Mutating a minibinder against a Bacillota SIS domain-containing protein

The starting design is a 67-residue minibinder with three helices, set against an SIS domain-containing protein from Bacillota.

Target sequence: MNILEDAKAMVLELYASLCSKIGGQPLEKVVDVISRSNRLFLAGTGCSEMILRVFANRLVHLGFRVGMIGDLISPVPKKGDIILFSSKSGENPALLNAARKARLHGIKMVVITASPESTLAKMADLTVLLPGELPEFKNIKQAGLAPERRKPYLNC

Starting design: MREQLRVLLEALAVFEYADARGLGGSPEFYDAMLRVMEGETVEEARAAFREVIRLVREEARRQRRRQ

Co-folded model of the target and the binder:
């Protein structure tokens, strides 16, 4: 019973967050902002960076002008560009440094995060808020050193 | 083009959601996410999303069985 209810809750929770029912802005607003921007820059670390590179490649094939923050060859963002940050905690120092520079130059920032009170989220012009950990899964992680705690297939 | 961008943003959000819960570290999950992002049409991408959701649910069940 509880396992099935938890699985349903996860799907409904994610859907609600993408419609901004738990706070932040809806994903459709991010679509609008990116579609109107000159260039899109992406910022993330670890596993987030890996998936953002795939995301960037797809967008380039759709005709978007995309760059990655931190690449040696990537152009420098300018006013009219947008930076999209993907950060669970919203407290990664490298991402905060990039955000401070973006703020200084008047560059619009979009953040996808599970941490609405994080430093990065507070700096964002738009935040897509993801749900935090469910209490059930938090207890499993604390109690069991769950077998999936390490990420042997992704360099995170 | 707007629809494809939306689907790709949805995929990114699903990835971050699963990763935050420790449900997204397997090669099967990563491969399924790549299929979502590589879908040529919105319909192909959304079909691949079903596999991602199933994998996340199965991993959640697997973790609870350890209790």
């Amino acid at each position: 019973m509880n396992i099935l209810e938890d699985a349903k809750a996860m799907v409904l929770e994610l859907y609600a967050s993408l419609c901004s029912k738990i706070g932040g802005q809806p994903l459709e607003k991010v679509v609008d902002v990116i579609s109107r921007s000159n260039r899109l820059f992406l910022a993330g670390t670890g596993c987030s960076e890996m998936i953002l590179r795939v995301f960037a490649n797809r967008l380039v094939h759709l005709g978007f002008r995309v760059g990655m923050i931190g690449d040696l060859i990537s152009p420098v963002p300018k006013k009219g560009d947008i930076i999209l940050f993907s950060s669970k905690s919203g407290e990664n120092p490298a991402l905060l440094n990039a955000a401070r520079k973006a703020r200084l130059h008047g560059i619009k920032m979009v953040v996808i995060t599970a941490s609405p009170e994080s430093t990065l989220a507070k700096m964002a012009d738009l935040t897509v808020l993801l749900p935090g950990e469910l209490p059930e899964f938090k207890n499993i992680k604390q109690a069991g050193l769950a077998p999936e705690r390490r990420k042997p297939y992704l360099n995170c | 083009m707007r629809e494809q961008l939306r689907v790709l943003l949805e995929a990114l959000a699903v990835f971050e959601y699963a990763d935050a819960r420790g449900l997204g570290g397997s090669p099967e999950f990563y491969d399924a996410m790549l299929r979502v992002m590589e879908g040529e049409t919105v319909e192909e991408a959304r079909a691949a999303f079903r596999e991602v959701i199933r994998l996340v649910r199965e991993e959640a069940r697997r973790q609870r069985r350890r209790q």

Every structure and binding outcome described here is computed, not measured.

Binder helix 1 supplies most of the interface. Its L5, L8, L9 and L12 lie on a hydrophobic target surface that includes V31, I34, L52 and F55, while its E16 hydrogen-bonds to target S48 and S86. Helix 2 places M37 near target V54, and helix 3 rests against the target's N-terminal stretch. This design is the first lead. All mutations are in the binder, and each new design is compared with the current lead.

1. What happens with R21A, given that binder R21 forms a salt bridge with target E13, hydrogen-bonds to the backbone of P131 and G132, and touches E133 and F137? Result: Predicted affinity is lower, and the mutation is dropped. The binder shifts, and A21 has only a backbone hydrogen bond to target K141. Alanine is probably too small to stand in for arginine against this loop.

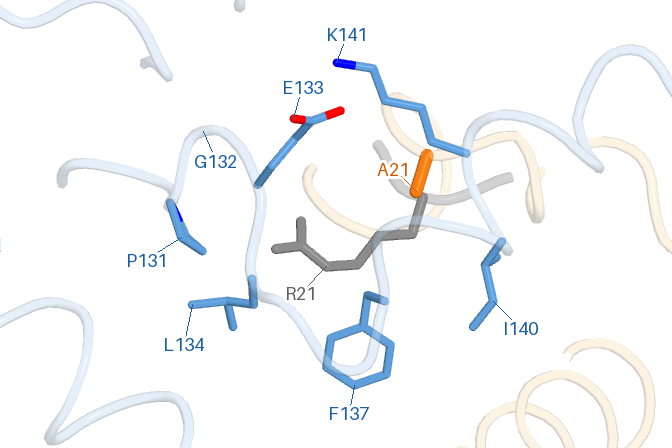
R21A is shown near target P131, G132, F137 and K141, with the old side chain gray, the new one orange and target residues blue. These views use one predicted model apiece and draw its polar contacts as dashes; the text counts only contacts that most of the models share.

2. How do P27V and R64Q fare, when binder P27 has no stable partner and R64 pairs with target D6? Result: They are predicted to be tolerated, and the current lead stays. In a shifted pose, V27 grazes target P152 and Y153, and Q64 grazes target N139. The salt bridge to D6 appears dispensable.

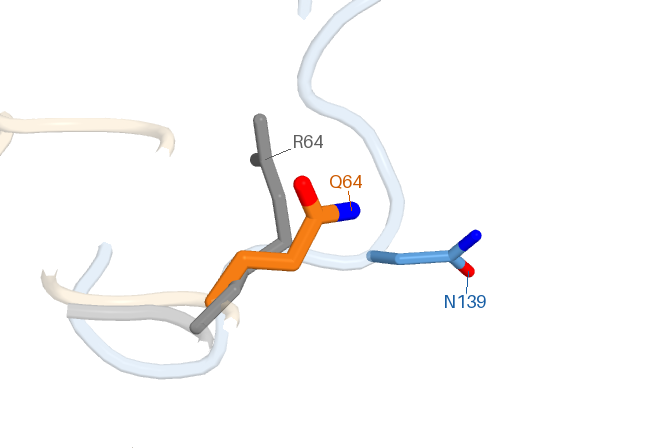
R64Q is shown near target N139, with the old binder laid onto the new pose.

3. Binder R2 forms salt bridges with target E28 and D32 and touches V31, while binder Q63 just brushes target E148. What do R2V and Q63E do? Result: The pair is predicted to be damaging and is not kept. The pose moves, leaving V2 in faint contact with target V31 and S35. E63 meets target A143 and L145 and pairs with R149. These gains may not repay what position 2 loses, though either mutation could be responsible.

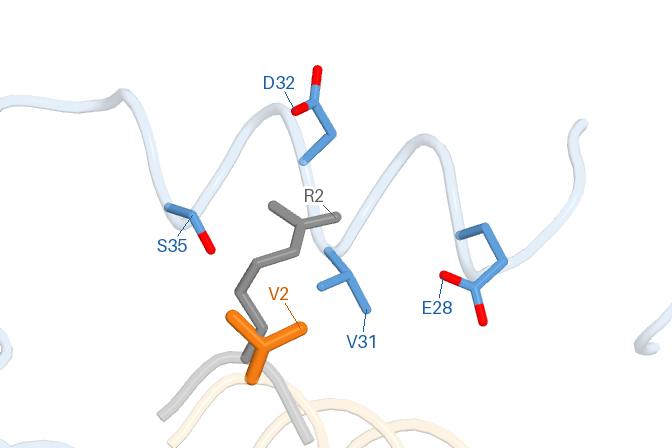
R2V is shown with target E28, V31, D32 and S35.

4. What follows from S26V and P27F, at two binder positions without lasting target contacts? Result: Predicted affinity falls, so the current lead stands. V26 makes no stable contact, while F27 lies against target M50, I51, V54 and L154. The binder shifts, and helix 1 gains some contacts but loses others to target L14, L27 and C47. Making room for the ring may compromise the fit elsewhere.

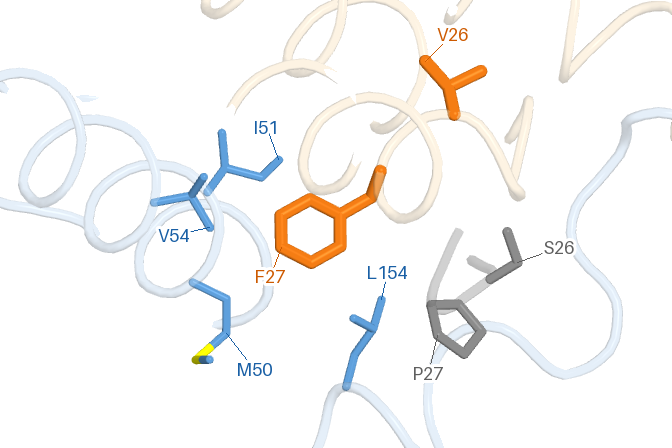
P27F and S26V are shown with target M50, I51, V54 and L154, the old binder overlaid on the new pose.

5. Binder D19 has a salt bridge with target K88, and binder R66 has no regular partner. What is the effect of D19Y with R66V? Result: Predicted affinity is about the same, and neither is adopted. The pose shifts, Y19 rests on target C47, and V66 stays free. The new packing may offset the lost charge pair, or that pair may contribute little.

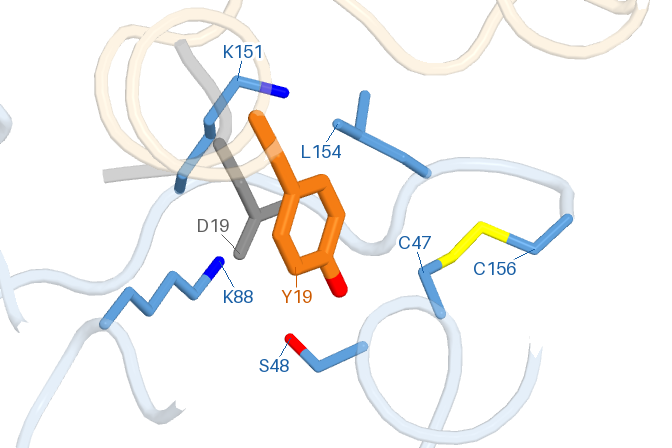
D19Y is shown with target C47, S48 and K88.

6. What if R21L replaces the arginine that engages target E13 and the P131 loop, while G39Q replaces a glycine that skims target R58? Result: The combination is predicted to be tolerated, without displacing the current lead. The binder moves, L21 contacts target I140, and Q39 finds no stable partner. Compared with alanine in design 1, leucine may offer enough bulk to hold this loop without a charge, although G39Q clouds the comparison.

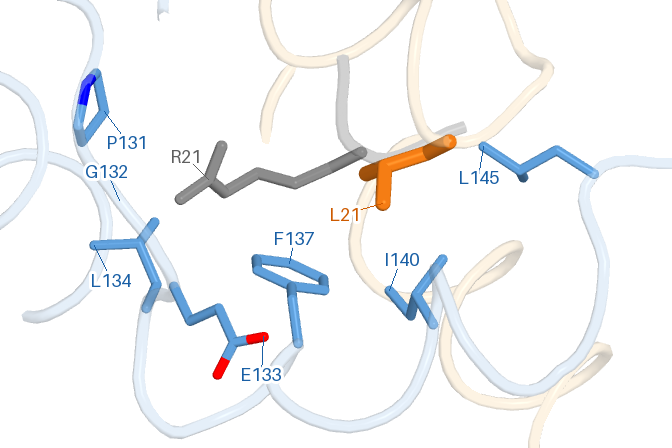
R21L is shown with target P131, G132, F137 and I140.

7. Binder M37 lies against target I51, V54 and F55, and its backbone hydrogen-bonds to R58. How does M37Q fare alongside E59N, at a position with no settled contact? Result: This design has lower predicted affinity and is set aside. Q37 touches target V54 and R58 in a shifted pose, losing I51, F55 and the hydrogen bond, while N59 remains unengaged. A polar amide probably suits this hydrophobic patch poorly, though M37Q is not tested alone.

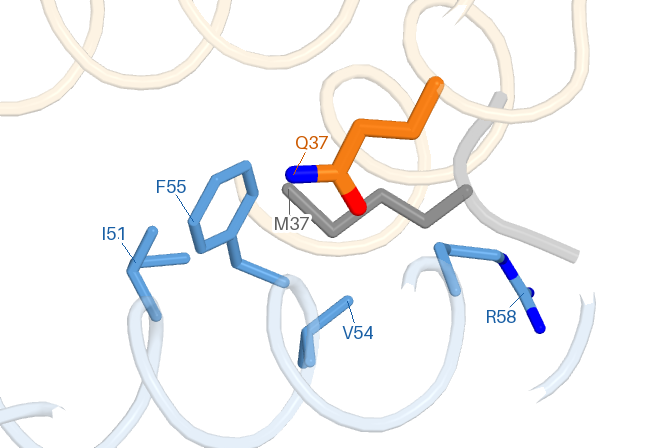
M37Q is shown with target I51, V54, F55 and R58.

8. What comes of M1S and D19H, where binder M1 touches target L62 and F64 and binder D19 pairs with target K88? Result: Predicted affinity hardly changes, and the current lead remains. S1 loses the methionine's contacts, and H19 settles against target C47. Neither original side chain seems essential here.

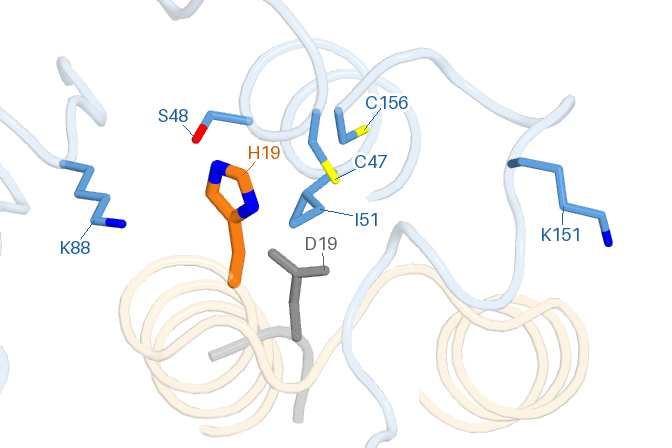
D19H is shown with target C47, S48 and K88.

9. Does R2N alone matter, given the arginine's contacts with target E28, V31 and D32? Result: It is predicted to be tolerated but is not carried forward. N2 still touches target V31 and adds a hydrogen bond to S35. The salt bridges thus seem replaceable by another polar contact, which the valine of design 3 cannot offer.

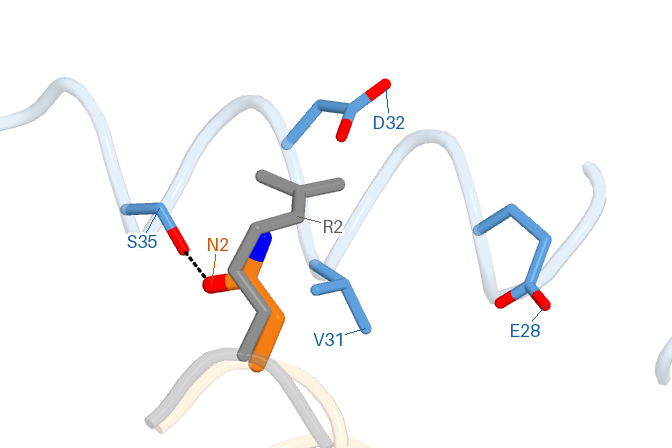
R2N is shown with target E28, V31, D32 and S35.

10. Binder L12 sits against target L52 and I112, while binder R66 is unengaged. What do L12M and R66Y bring? Result: Together they are predicted to be damaging, and both are dropped. M12 keeps target L52 and exchanges I112 for F55 and L84, while Y66 has no lasting contact. Branched leucine may fit this site better than flexible methionine, but an effect of Y66 cannot be excluded.

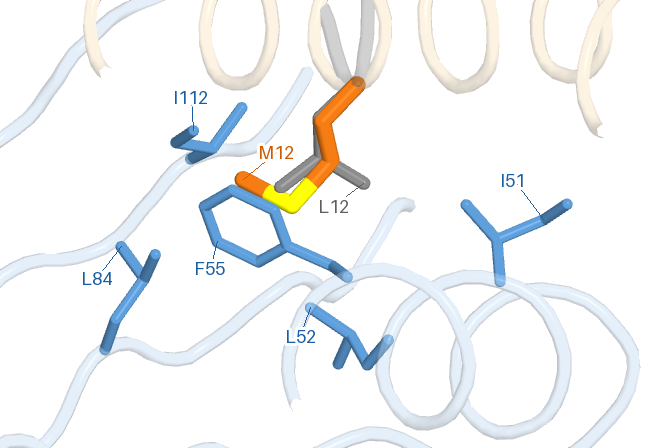
L12M is shown with target L52, F55, L84 and I112.

11. How do Q4L and A20H fare, when binder Q4 touches target L62 and binder A20 touches target K88? Result: Predicted affinity is higher, and this design becomes the current lead. L4 keeps target L62, and H20 reaches target A114 as well as K88. The pose shifts, bringing binder L12 onto target I51 and F55. Leucine plausibly suits its nonpolar neighbour and histidine may fill spare room, but their contributions cannot be separated.

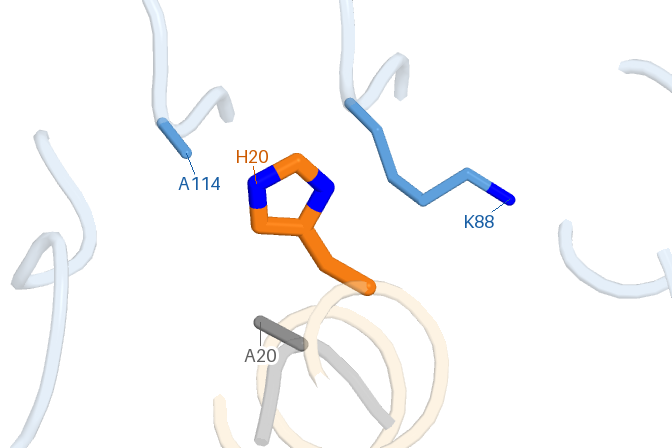
A20H is shown with target K88 and A114.

12. What does V56S do in helix 3, where the valine has no persistent target contact in the current lead? Result: Predicted affinity is much lower, and valine stays. S56 touches target F137, and binder L5 loses target F64, but these changes hardly explain so large a drop. Valine may help hold the binder's own helices together.

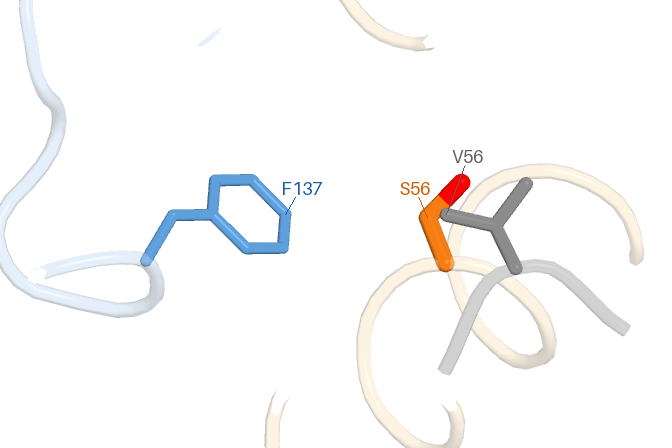
V56S is shown with target F137.

13. What happens when D19K reverses the charge of the binder residue paired with target K88? Result: The reversal is predicted to be tolerated, and the current lead is unchanged. K19 hydrogen-bonds to target S48 and lies against K88. Together with the tyrosine and histidine variants, this suggests that position 19 can trade its salt bridge for other contacts.

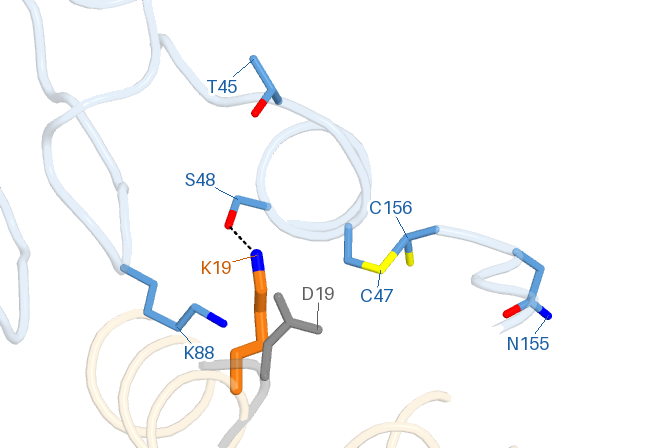
D19K is shown with target C47, S48 and K88.

14. Binder E16 hydrogen-bonds to target S48 and S86 and touches L130, while binder R62 only brushes target R149. What is the effect of E16Y with R62W? Result: The pair lowers predicted affinity and is discarded. Y16 keeps the same partners, now bonding to the backbone of target S48, and W62 has no stable contact. The contacts give no clear explanation. Glutamate may better suit a polar site near target K88, or tryptophan may carry the cost.

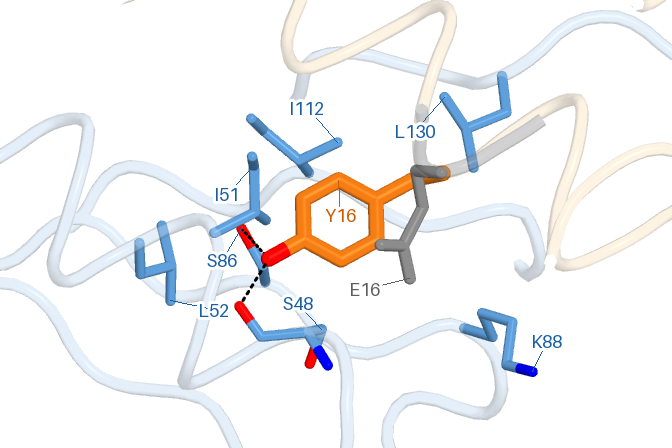
E16Y is shown with target S48, S86, K88 and L130.

15. What about R62P alone, at the helix 3 arginine that lightly touches target R149? Result: It is predicted to be severely damaging and is rejected. P62 contacts target I140, while binder L5 loses target F64 and binder R21 loses its bond to target G132. Proline lacks the backbone hydrogen that a helix needs for bonding, so distortion of helix 3 is a likely cause.

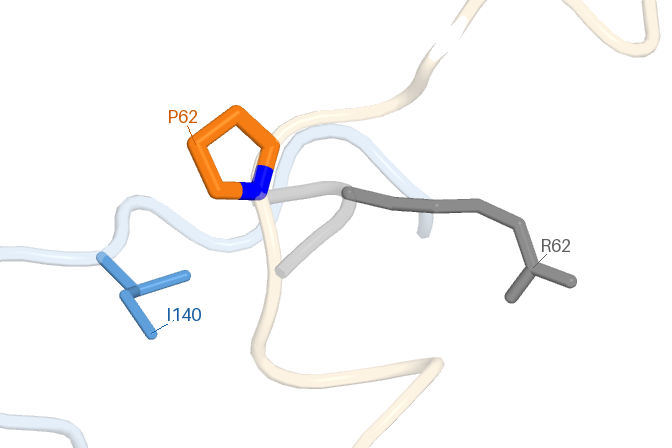
R62P is shown with target I140, the old binder superimposed on the new pose.

16. Binder L8 rests on target F55, and binder Y17 on target P131 and L134. What follows from L8S and Y17F? Result: The pair is predicted to be advantageous, and both join the current lead. S8 keeps target F55 and hydrogen-bonds to R58, while F17 contacts target M10, L14 and P131. Adding a hydroxyl beside arginine and removing one among nonpolar residues could each help, but neither mutation is tested alone.

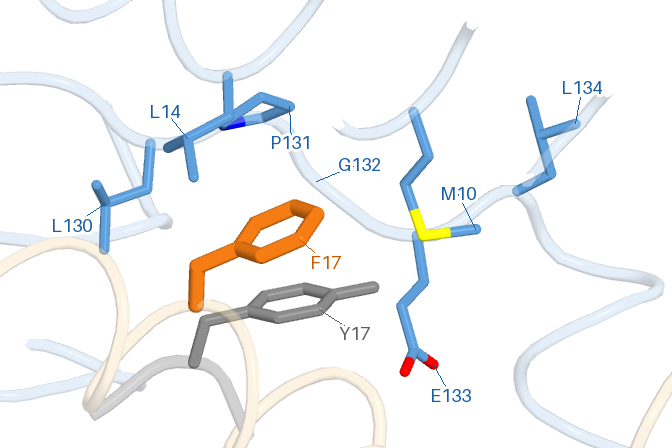
Y17F is shown with target M10, L14, P131 and L134.

17. How does A13V fare, where the binder's alanine touches target L18? Result: Predicted affinity rises, making this design the current lead. V13 contacts target I22, I112 and L130, probably filling a hydrophobic recess more fully. Elsewhere, binder E16 gains a salt bridge with target K88, and binder L5 regains target F64.

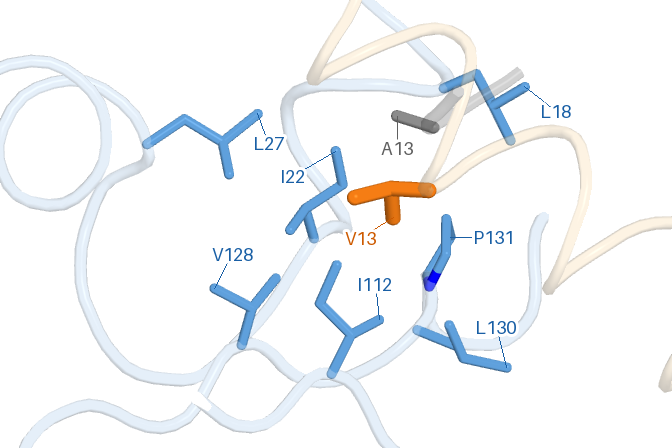
A13V is shown with target L18, I22, I112 and L130.

18. Binder V13 sits among target I22, I112 and L130, and binder D19 touches target C47 and pairs with K88. What do V13A and D19N do? Result: They are predicted to be damaging, so the current lead holds. In a shifted pose, A13 returns to target L18, N19 only grazes target C47, and binder E16 loses its salt bridge. Given design 17, losing valine probably explains much of the decline, though D19N may contribute.

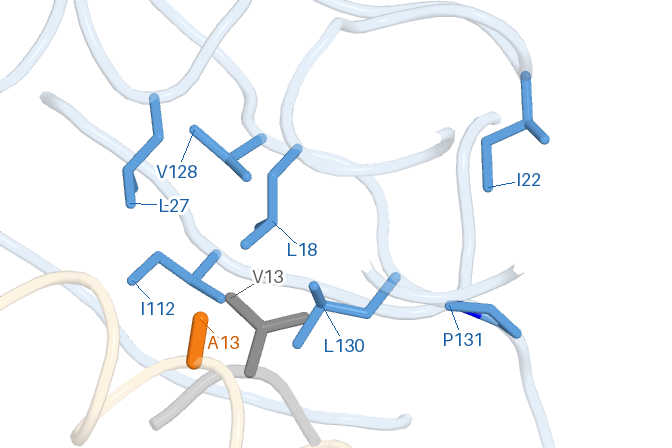
V13A is shown with target L18, I22, I112 and L130.

The best overall is design 17, which carries Q4L, L8S, A13V, Y17F and A20H. Its predicted affinity is far higher than that of the starting design, and its interface is modelled with confidence.

Final design: MRELLRVSLEALVVFEFADHRGLGGSPEFYDAMLRVMEGETVEEARAAFREVIRLVREEARRQRRRQ

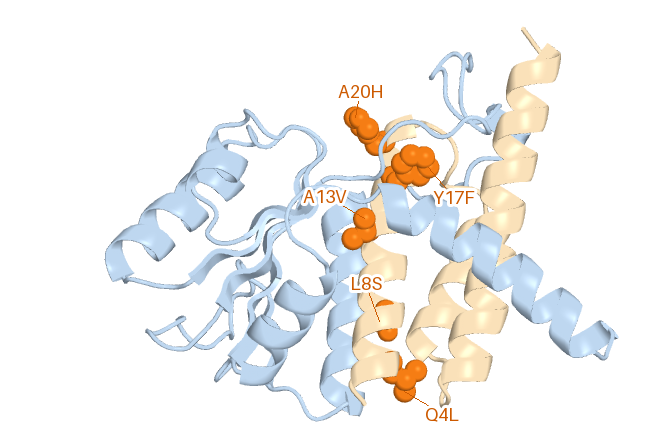
The whole final complex is shown with the target pale blue, the binder pale orange and the side chains that differ from the start as orange spheres.

What does this target want from a binder? The predictions favor a first helix with a hydrophobic face, where binder L5, L9 and L12 cover the target surface around V30, V31, I34, L52 and F55. Valine at binder position 13, reaching target I22, I112 and L130, is the one gain traced to a single mutation. Binder L4 with H20, and S8 with F17, are favored as pairs.

Polar contacts border this face, with binder E16 meeting target S48, S86 and K88, and binder S8 meeting target R58. On helix 2, the predictions appear to favor nonpolar M37 against target V54 and F55. Binder positions 2, 19 and 21 can give up their salt bridges for some substitutes, though position 2 may need a polar group and position 21 more bulk than alanine.

The predictions argue most strongly against serine at binder position 56 and proline at 62, both probably because helix 3 must stay well folded. Phenylalanine at 27, methionine at 12, tyrosine at 16 and glutamine at 37 are also suspect, although each is seen only alongside another mutation.